The target was the Ras-associating domain of bovine growth factor receptor-bound protein 14: KKQVIKVYSEDETSRALEVPSDITARDVCQLLILKNHYIDDHSWTLFEHLPHVGLERTIEDHELVIEVLSNWGMEEENKLYFRKNYA

The starting antibody Fv, with its heavy (HC) and light (LC) chains each numbered sequentially: VH: QVQLQESGPGLVAPSQSLSITCTVSGFSLTSYNVNWVRQPPGKGLEWLGMIRYDGSTAYNSALKSRLSISKDNSKSQVFLKMNSLHTDDTARYYCARDVRGVLVYWGQGTTLTVSS VL: DIVLTQSPASLSASVGETVTITCRASGNIGRYLAWYQQKQGKSPQLLVYSASYLLDGVPSRFSGSGSGTQYSLKINSLQPEDFGSYYCQHYASLILTFGGGTKLEIK

Backbone model:
């Protein structure tokens, strides 16, 4: 079954994506690159941002995005970002 | 605007070497991987190998000993070299740019015939 | 190396019919499977990536499904322009491989 996830850009705009439960971060990056015609294919990554604990973490290619979100609990401030990873 | 175009010798004798050039435009070879795929007449697609944005390579296991892929980023060219040619190497050779593993942009291909 | 086995190798169908082509992987490749169409005399064209996502511009009568080791490409309401060859391809490892192909002929 598909679920909707919200992914933010650097400018804080967001996009809703309908995804299957077995989607990985690698799949989400590929989807976003293809949908948006982004350049620098290797630079784009997903991050989770958990402000209540002060954590920003790169989500690794193999991780299931729905499982990452399930660990968030009910925290409404947590966000997924799709950004170029320069560092 | 992304374009790839293959050019090669057309006809080569058995036991000799092949060199095919893929000239690209509309993107930088420092940002994307380029793949080589061939197709014998009337048969299926066979992946040969790739060169990545950082210059690293991967090759089809069955052909690895005969293949070399290199590139010149400043000339926007990717090179496929294959030695010890057989008549079974007769095929149409394509270069293609991938996006995280899928081959989105393809050249038109160039035909190589290996014959005495 | 992962081997992809496509079936059937060829099939004939009439315009308006629905057809399904299958691809089986010798090991788990997750969602890392793509489908291509190749019309006679042309370069292959990507249709589906990540098992089920259509590339922009591909008609909605095409659909991909599956994960793990079993995958299908379905074409609803077959049109004359759909005849040609179809290939699956995995990208779960550093070495990419294609299936053997399925030739779709219009009756």
């Amino acid at each position: 079954k598909k679920q909707v996830i919200k992914v933010y850009s650097e400018d804080e705009t967001s996009r809703a994506l309908e995804v299957p439960s077995d989607i990985t971060a690698r799949d989400v990056c590929q989807l976003l690159i293809l949908k948006n015609h982004y350049i620098d294919d290797h630079s784009w990554t997903l991050f989770e941002h958990l402000p209540h604990v002060g954590l920003e973490r790169t989500i690794e290619d193999h991780e299931l995005v729905i499982e990452v979100l399930s660990n968030w609990g009910m925290e409404e401030e947590n966000k997924l970002y799709f950004r170029k990873n320069y560092a | 605007q992304v374009q790839l175009q293959e050019s090669g010798p057309g006809l080569v004798a058995p036991s000799q070497s092949l060199s095919i050039t893929c000239t690209v435009s509309g993107f930088s070879l420092t940002s994307y991987n380029v793949n080589w795929v061939r197709q014998p007449p009337g048969k299926g697609l066979e992946w040969l190998g790739m060169i990545r944005y950082d210059g690293s390579t991967a090759y089809n296991s069955a052909l690895k000993s005969r293949l070399s892929i290199s590139k010149d980023n400043s000339k926007s060219q990717v090179f496929l070299k294959m030695n010890s040619l057989h008549t079974d190497d007769t095929a149409r050779y394509y270069c293609a740019r991938d996006v995280r593993g899928v081959l989105v942009y393809w050249g038109q291909g160039t035909t190589l015939t290996v014959s005495s | 190396d992962i081997v992809l086995t496509q079936s059937p190798a060829s099939l004939s169908a009439s315009v308006g019919e629905t057809v399904t082509i299958t691809c089986r992987a010798s090991g788990n490749i997750g969602r890392y499977l793509a489908w291509y169409q190749q019309k006679q005399g042309k370069s292959p064209q990507l249709l589906v990536y990540s098992a089920s996502y259509l590339l922009d511009g591909v008609p909605s009568r095409f659909s991909g499904s599956g994960s793990g080791t079993q995958y299908s490409l379905k074409i609803n309401s077959l049109q004359p322009e759909d005849f040609g060859s179809y290939y699956c391809q995995h990208y779960a490892s550093l070495i990419l491989t294609f299936g053997g192909g399925t030739k779709l002929e219009i009756k």

All structures and binding effects here were predicted from computer models of the interface, not measured.

## Candidate 1: LC position 31

Changing LC arginine 31 to glycine gave much weaker predicted binding. The arginine had rested against target Pro20 and Asp22, forming a salt bridge with the aspartate. Glycine offered neither charge nor reach, which may explain why the complex could no longer be modelled reliably.

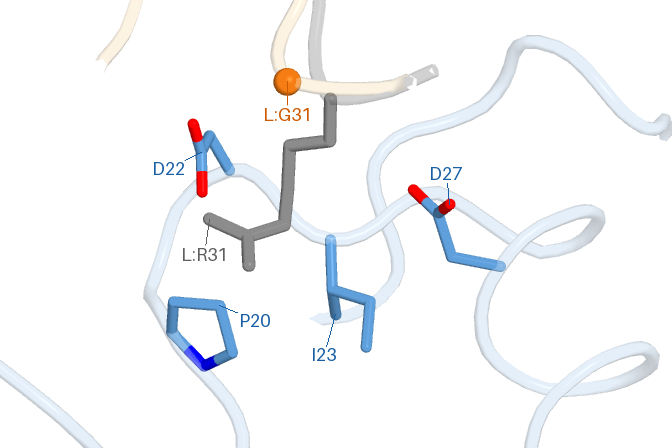
LC arginine 31 (gray) to glycine (orange), overlaid on the earlier pose, with target Pro20, Asp22, Ile23 and Asp27 (blue). Here and below, any dashes link polar atoms that lie close in one sampled model; the description keeps to bonds found in a majority of the models.

## Candidate 2: LC position 91

With LC tyrosine 91 changed to arginine, the modelled interface deteriorated sharply. The tyrosine had packed against and hydrogen-bonded to target Gln30, with a backbone hydrogen bond to target Arg26. The variant's placement was uncertain, but losing the ring and adding positive charge near Arg26 were both plausible costs.

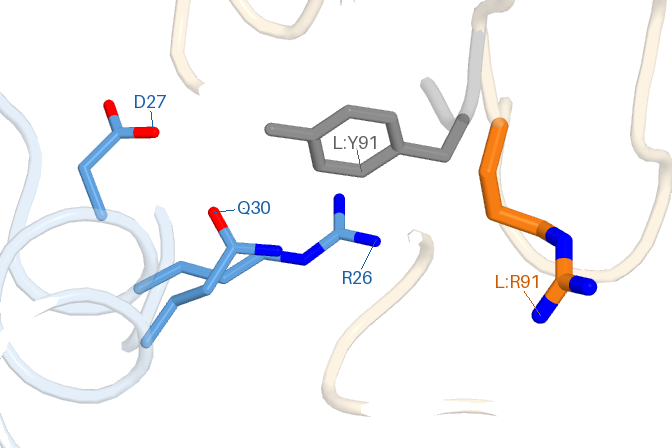
LC tyrosine 91 to arginine, overlaid on the earlier pose, with target Arg26, Asp27 and Gln30.

## Candidate 3: HC position 32, LC positions 32 and 95

Together, HC tyrosine 32 to isoleucine, LC tyrosine 32 to arginine and LC isoleucine 95 to valine were predicted to tighten binding, making this the working design.

LC Arg32 traded the tyrosine's hydrogen bond to target Thr24 and packing on Arg26 and Asp27 for a salt bridge to Asp27. HC Ile32 only grazed target His42, where tyrosine had bonded to the Tyr38 backbone and touched Asp41. LC position 95 made no lasting contact either way. Nearby, HC Arg100 gained a salt bridge to target Asp40, while HC Ser31 lost its hydrogen bond there. Better charge pairing may have helped, but no substitution could be credited individually.

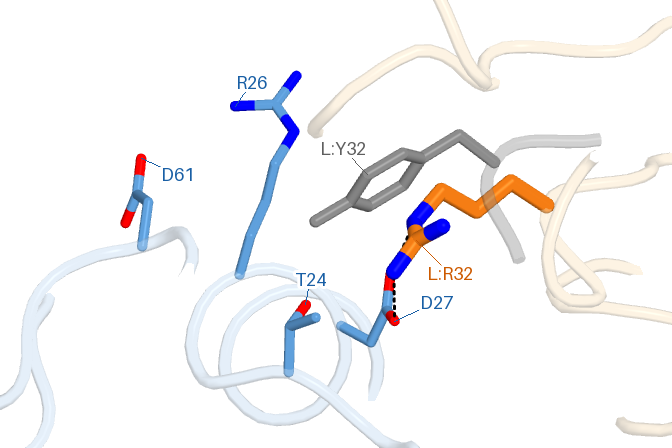
LC tyrosine 32 to arginine, with target Thr24, Arg26, Asp27 and Asp61.

## Candidate 4: LC position 53

The candidate with LC tyrosine 53 changed to lysine was predicted to bind far more weakly. Tyrosine had hydrogen-bonded to the backbone of target Glu18 while lying against Leu31. A flexible, charged lysine probably could not do both jobs, though no dependable binding orientation emerged to confirm this.

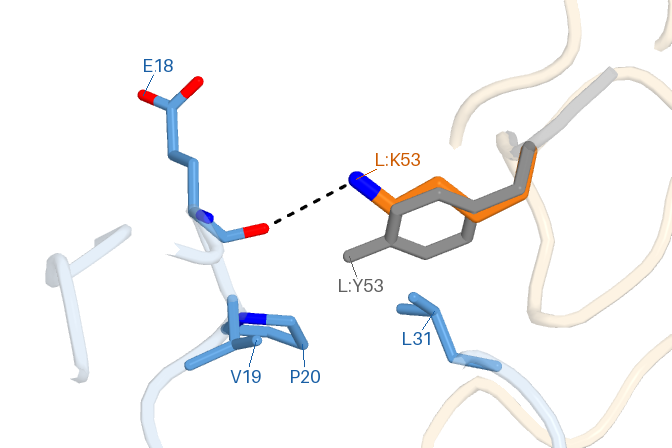
LC tyrosine 53 to lysine, with target Glu18, Val19, Pro20 and Leu31.

## Candidate 5: LC position 50

Substituting LC serine 50 to phenylalanine improved the modelled interface and was carried forward. In the working design, serine had merely brushed target Gln30. The ring reached target Pro20, Ile23, Asp27 and Leu31, apparently covering a largely hydrophobic patch. HC Arg100 also gained a salt bridge to target Asp61.

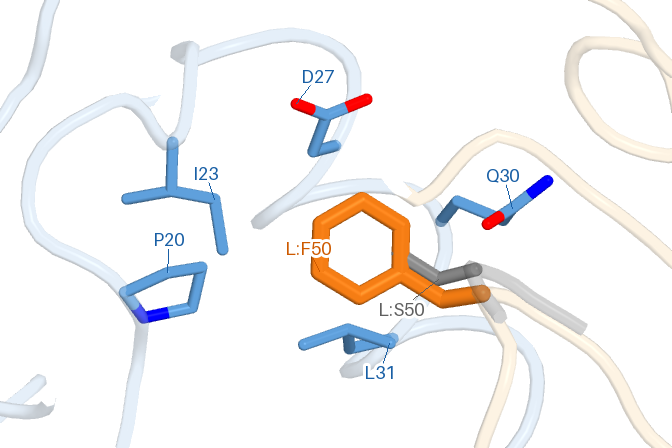
LC serine 50 to phenylalanine, with target Pro20, Ile23, Asp27, Gln30 and Leu31.

## Candidate 6: LC positions 30, 32 and 50

Predicted binding fell steeply when LC glycine 30 to tyrosine, LC arginine 32 to threonine and LC phenylalanine 50 to histidine were combined. LC Thr32 could not keep the salt bridge to target Asp27, and the smaller, more polar LC His50 lost target Leu31. LC Tyr30 added only a faint touch on target Asp22. Either loss could have mattered.

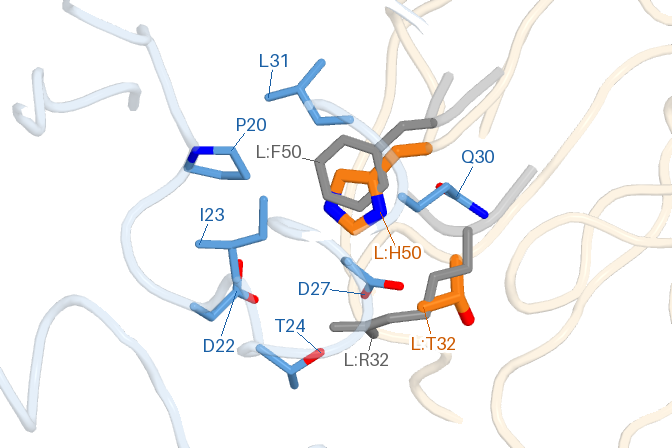
LC phenylalanine 50 to histidine and arginine 32 to threonine, with target residues including Pro20, Ile23, Asp27 and Leu31.

## Candidate 7: HC position 32

HC isoleucine 32 to proline left predicted binding about the same and was not kept. Isoleucine had only skimmed target Asp40 and His42, so proline's lack of contact probably cost little. Even the accompanying loss of the salt bridge between HC Arg100 and target Asp40 was tolerated.

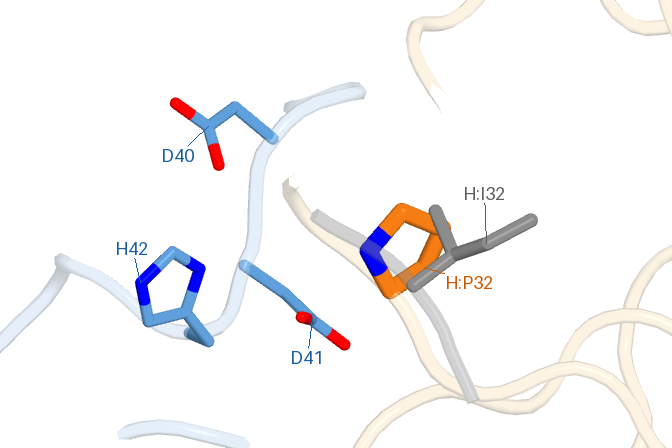
HC isoleucine 32 to proline, with target Asp40, Asp41 and His42.

## Candidate 8: HC position 97

With HC arginine 97 changed to alanine, the antibody was predicted to bind more tightly, and this became the working design. The arginine's hydrogen bond to the backbone of target Asp40 disappeared, and alanine made no steady contact. However, HC Val2 now packed against target Ile39. Removing the long side chain may have let these hydrophobic surfaces meet.

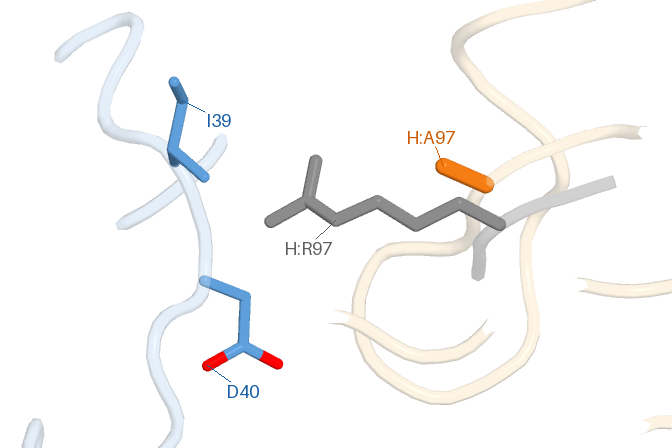
HC arginine 97 to alanine, with target Ile39 and Asp40.

## Candidate 9: HC position 100

Reversing a charge, HC arginine 100 to aspartate, made little difference to predicted binding, so arginine stayed. It had formed salt bridges with target Asp40 and Asp61 and bonded to the Trp44 backbone, but sat near the positive Arg26. Aspartate instead paired with Arg26 and sat near the negative Asp27. Both kept the packing and backbone hydrogen bond at target Gln30. In this mixed-charge site, gains and losses seemed to cancel.

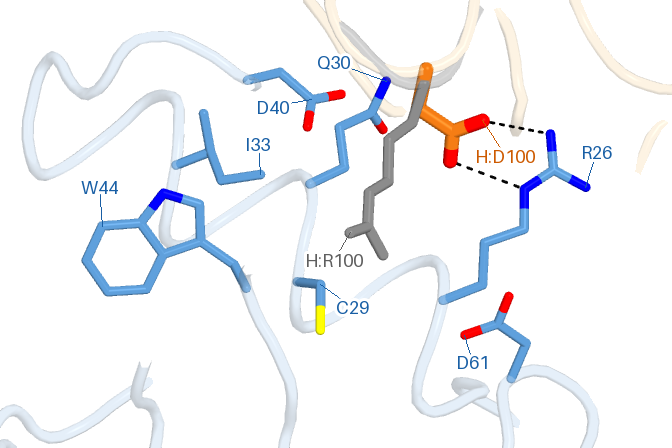
HC arginine 100 to aspartate, with target residues including Arg26, Gln30, Asp40, Trp44 and Asp61.

## Candidate 10: HC positions 32 and 104, LC position 32

The modelled interface deteriorated greatly with HC isoleucine 32 to valine, HC valine 104 to glutamate and LC arginine 32 to proline. HC Val32 kept the same marginal contacts, but HC Glu104 brought a charge against hydrophobic target Leu34, and LC Pro32 lost the salt bridge to target Asp27. LC Phe50 also slipped off target Leu31. The glutamate and proline were the likelier causes, though neither was tested alone.

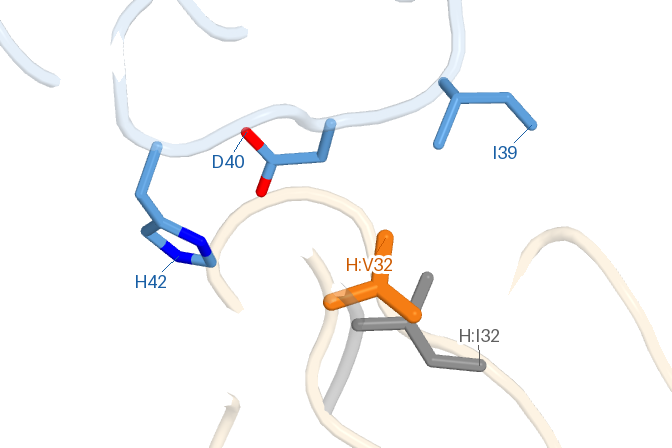
HC isoleucine 32 to valine, with target Ile39, Asp40 and His42.

## Candidate 11: HC position 53

Weaker binding was predicted for HC tyrosine 53 to isoleucine. Both residues packed against target His42, but the hydrogen bond from HC Asn33 to that histidine was lost. A branched side chain may have supported the imidazole less well than a flat ring.

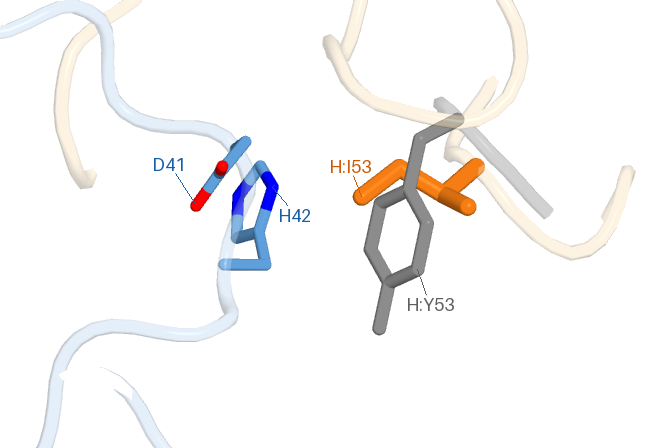
HC tyrosine 53 to isoleucine, with target Asp41 and His42.

## Candidate 12: HC positions 33 and 53, LC position 91

The candidate combining HC asparagine 33 to arginine, HC tyrosine 53 to leucine and LC tyrosine 91 to phenylalanine was predicted to bind much more weakly. Target His42 still touched HC Leu53 but lost its hydrogen bonds to HC position 33 and the HC Ser31 backbone. LC Phe91 packed on target Gln30 but lacked the hydroxyl to bond with it. The lost polar contacts probably contributed, in unknown shares.

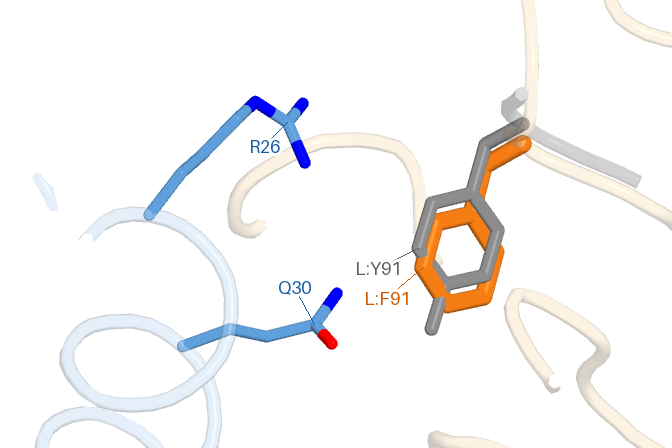
LC tyrosine 91 to phenylalanine, with target Arg26 and Gln30.

## Candidate 13: LC position 50

LC phenylalanine 50 to tryptophan weakened predicted binding drastically. Tryptophan touched the same target residues, Pro20, Ile23, Asp27 and Leu31, so the contacts did not explain the drop. The larger ring may have fitted poorly.

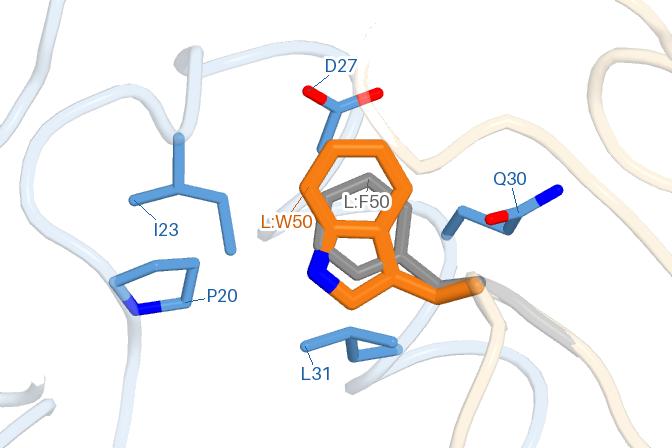
LC phenylalanine 50 to tryptophan, with target Pro20, Ile23, Asp27, Gln30 and Leu31.

## Candidate 14: LC position 49

After the framework substitution LC tyrosine 49 to arginine, the modelled interface deteriorated. Arginine kept the tyrosine's packing on target Leu31 and Leu34, reached Gln30 and bonded to the Leu31 backbone. Yet LC Phe50 lost Leu31, and hydrogen bonds from HC Val99 to target Gln30 and HC Asn33 to target His42 disappeared. A charge among the leucines may have unsettled the fit, despite a new salt bridge between LC Asp56 and target Lys35.

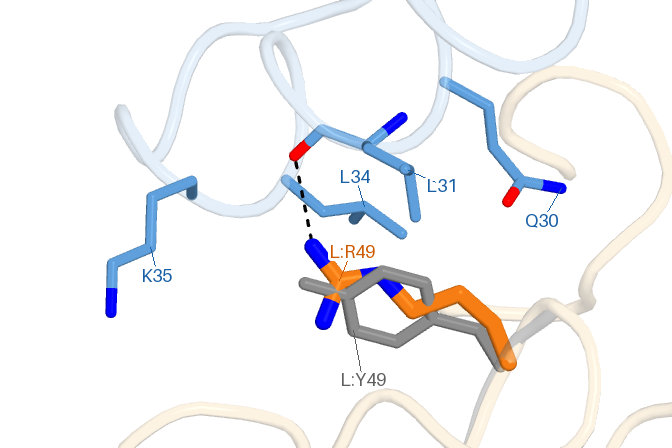
LC tyrosine 49 to arginine, with target Gln30, Leu31, Leu34 and Lys35.

## Candidate 15: HC position 53

Predicted binding was essentially unchanged by HC tyrosine 53 to phenylalanine, and tyrosine was retained. Both rings packed against target His42. Taken with the isoleucine result, this suggested that the ring mattered and the hydroxyl did not.

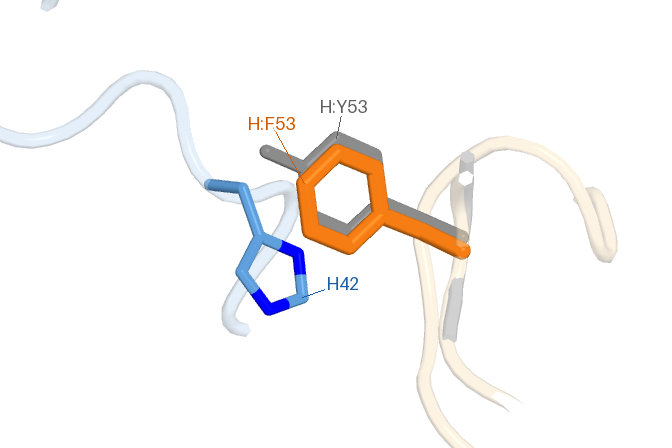
HC tyrosine 53 to phenylalanine, with target His42.

## The resulting design and the target's preferences

Candidate 8 was the best overall, with a confidently modelled interface and far tighter predicted binding than the start. It carried HC Ile32 and Ala97, and LC Arg32, Phe50 and Val95.

Its sequence: VH: QVQLQESGPGLVAPSQSLSITCTVSGFSLTSINVNWVRQPPGKGLEWLGMIRYDGSTAYNSALKSRLSISKDNSKSQVFLKMNSLHTDDTARYYCAADVRGVLVYWGQGTTLTVSS VL: DIVLTQSPASLSASVGETVTITCRASGNIGRRLAWYQQKQGKSPQLLVYFASYLLDGVPSRFSGSGSGTQYSLKINSLQPEDFGSYYCQHYASLVLTFGGGTKLEIK

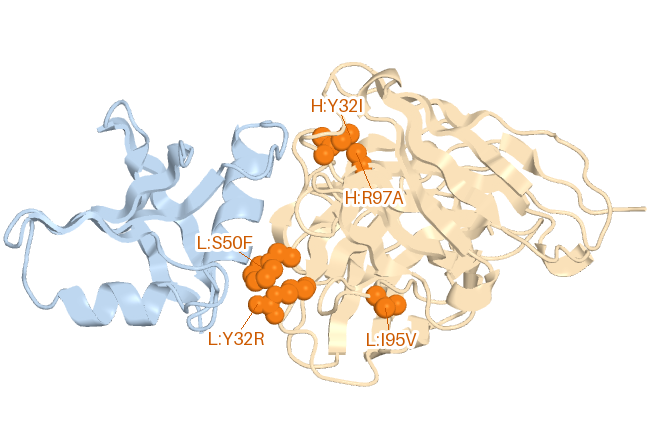
The final complex, with the target pale blue, the binder pale orange and side chains differing from the start as orange spheres.

The predictions favored arginine at LC 31 facing target Asp22 and, on less direct evidence, at LC 32 facing Asp27. Around target Leu31 they favored aromatics: tyrosines at LC 49 and 53, and phenylalanine at LC 50, where serine seemed too small and tryptophan too large. Target Gln30 suited LC Tyr91 and backbone hydrogen bonds from HC Val99 and Arg100. Target His42 suited an aromatic ring at HC 53, probably helped by HC Asn33.

Alanine was preferred to arginine at HC 97, while HC 32 tolerated proline and HC 100 accepted either charge. The changes to avoid, by these predictions, were removing the light chain's salt bridges to target Asp22 and Asp27, replacing its contacting tyrosines with charged residues, and weakening the contacts around target His42.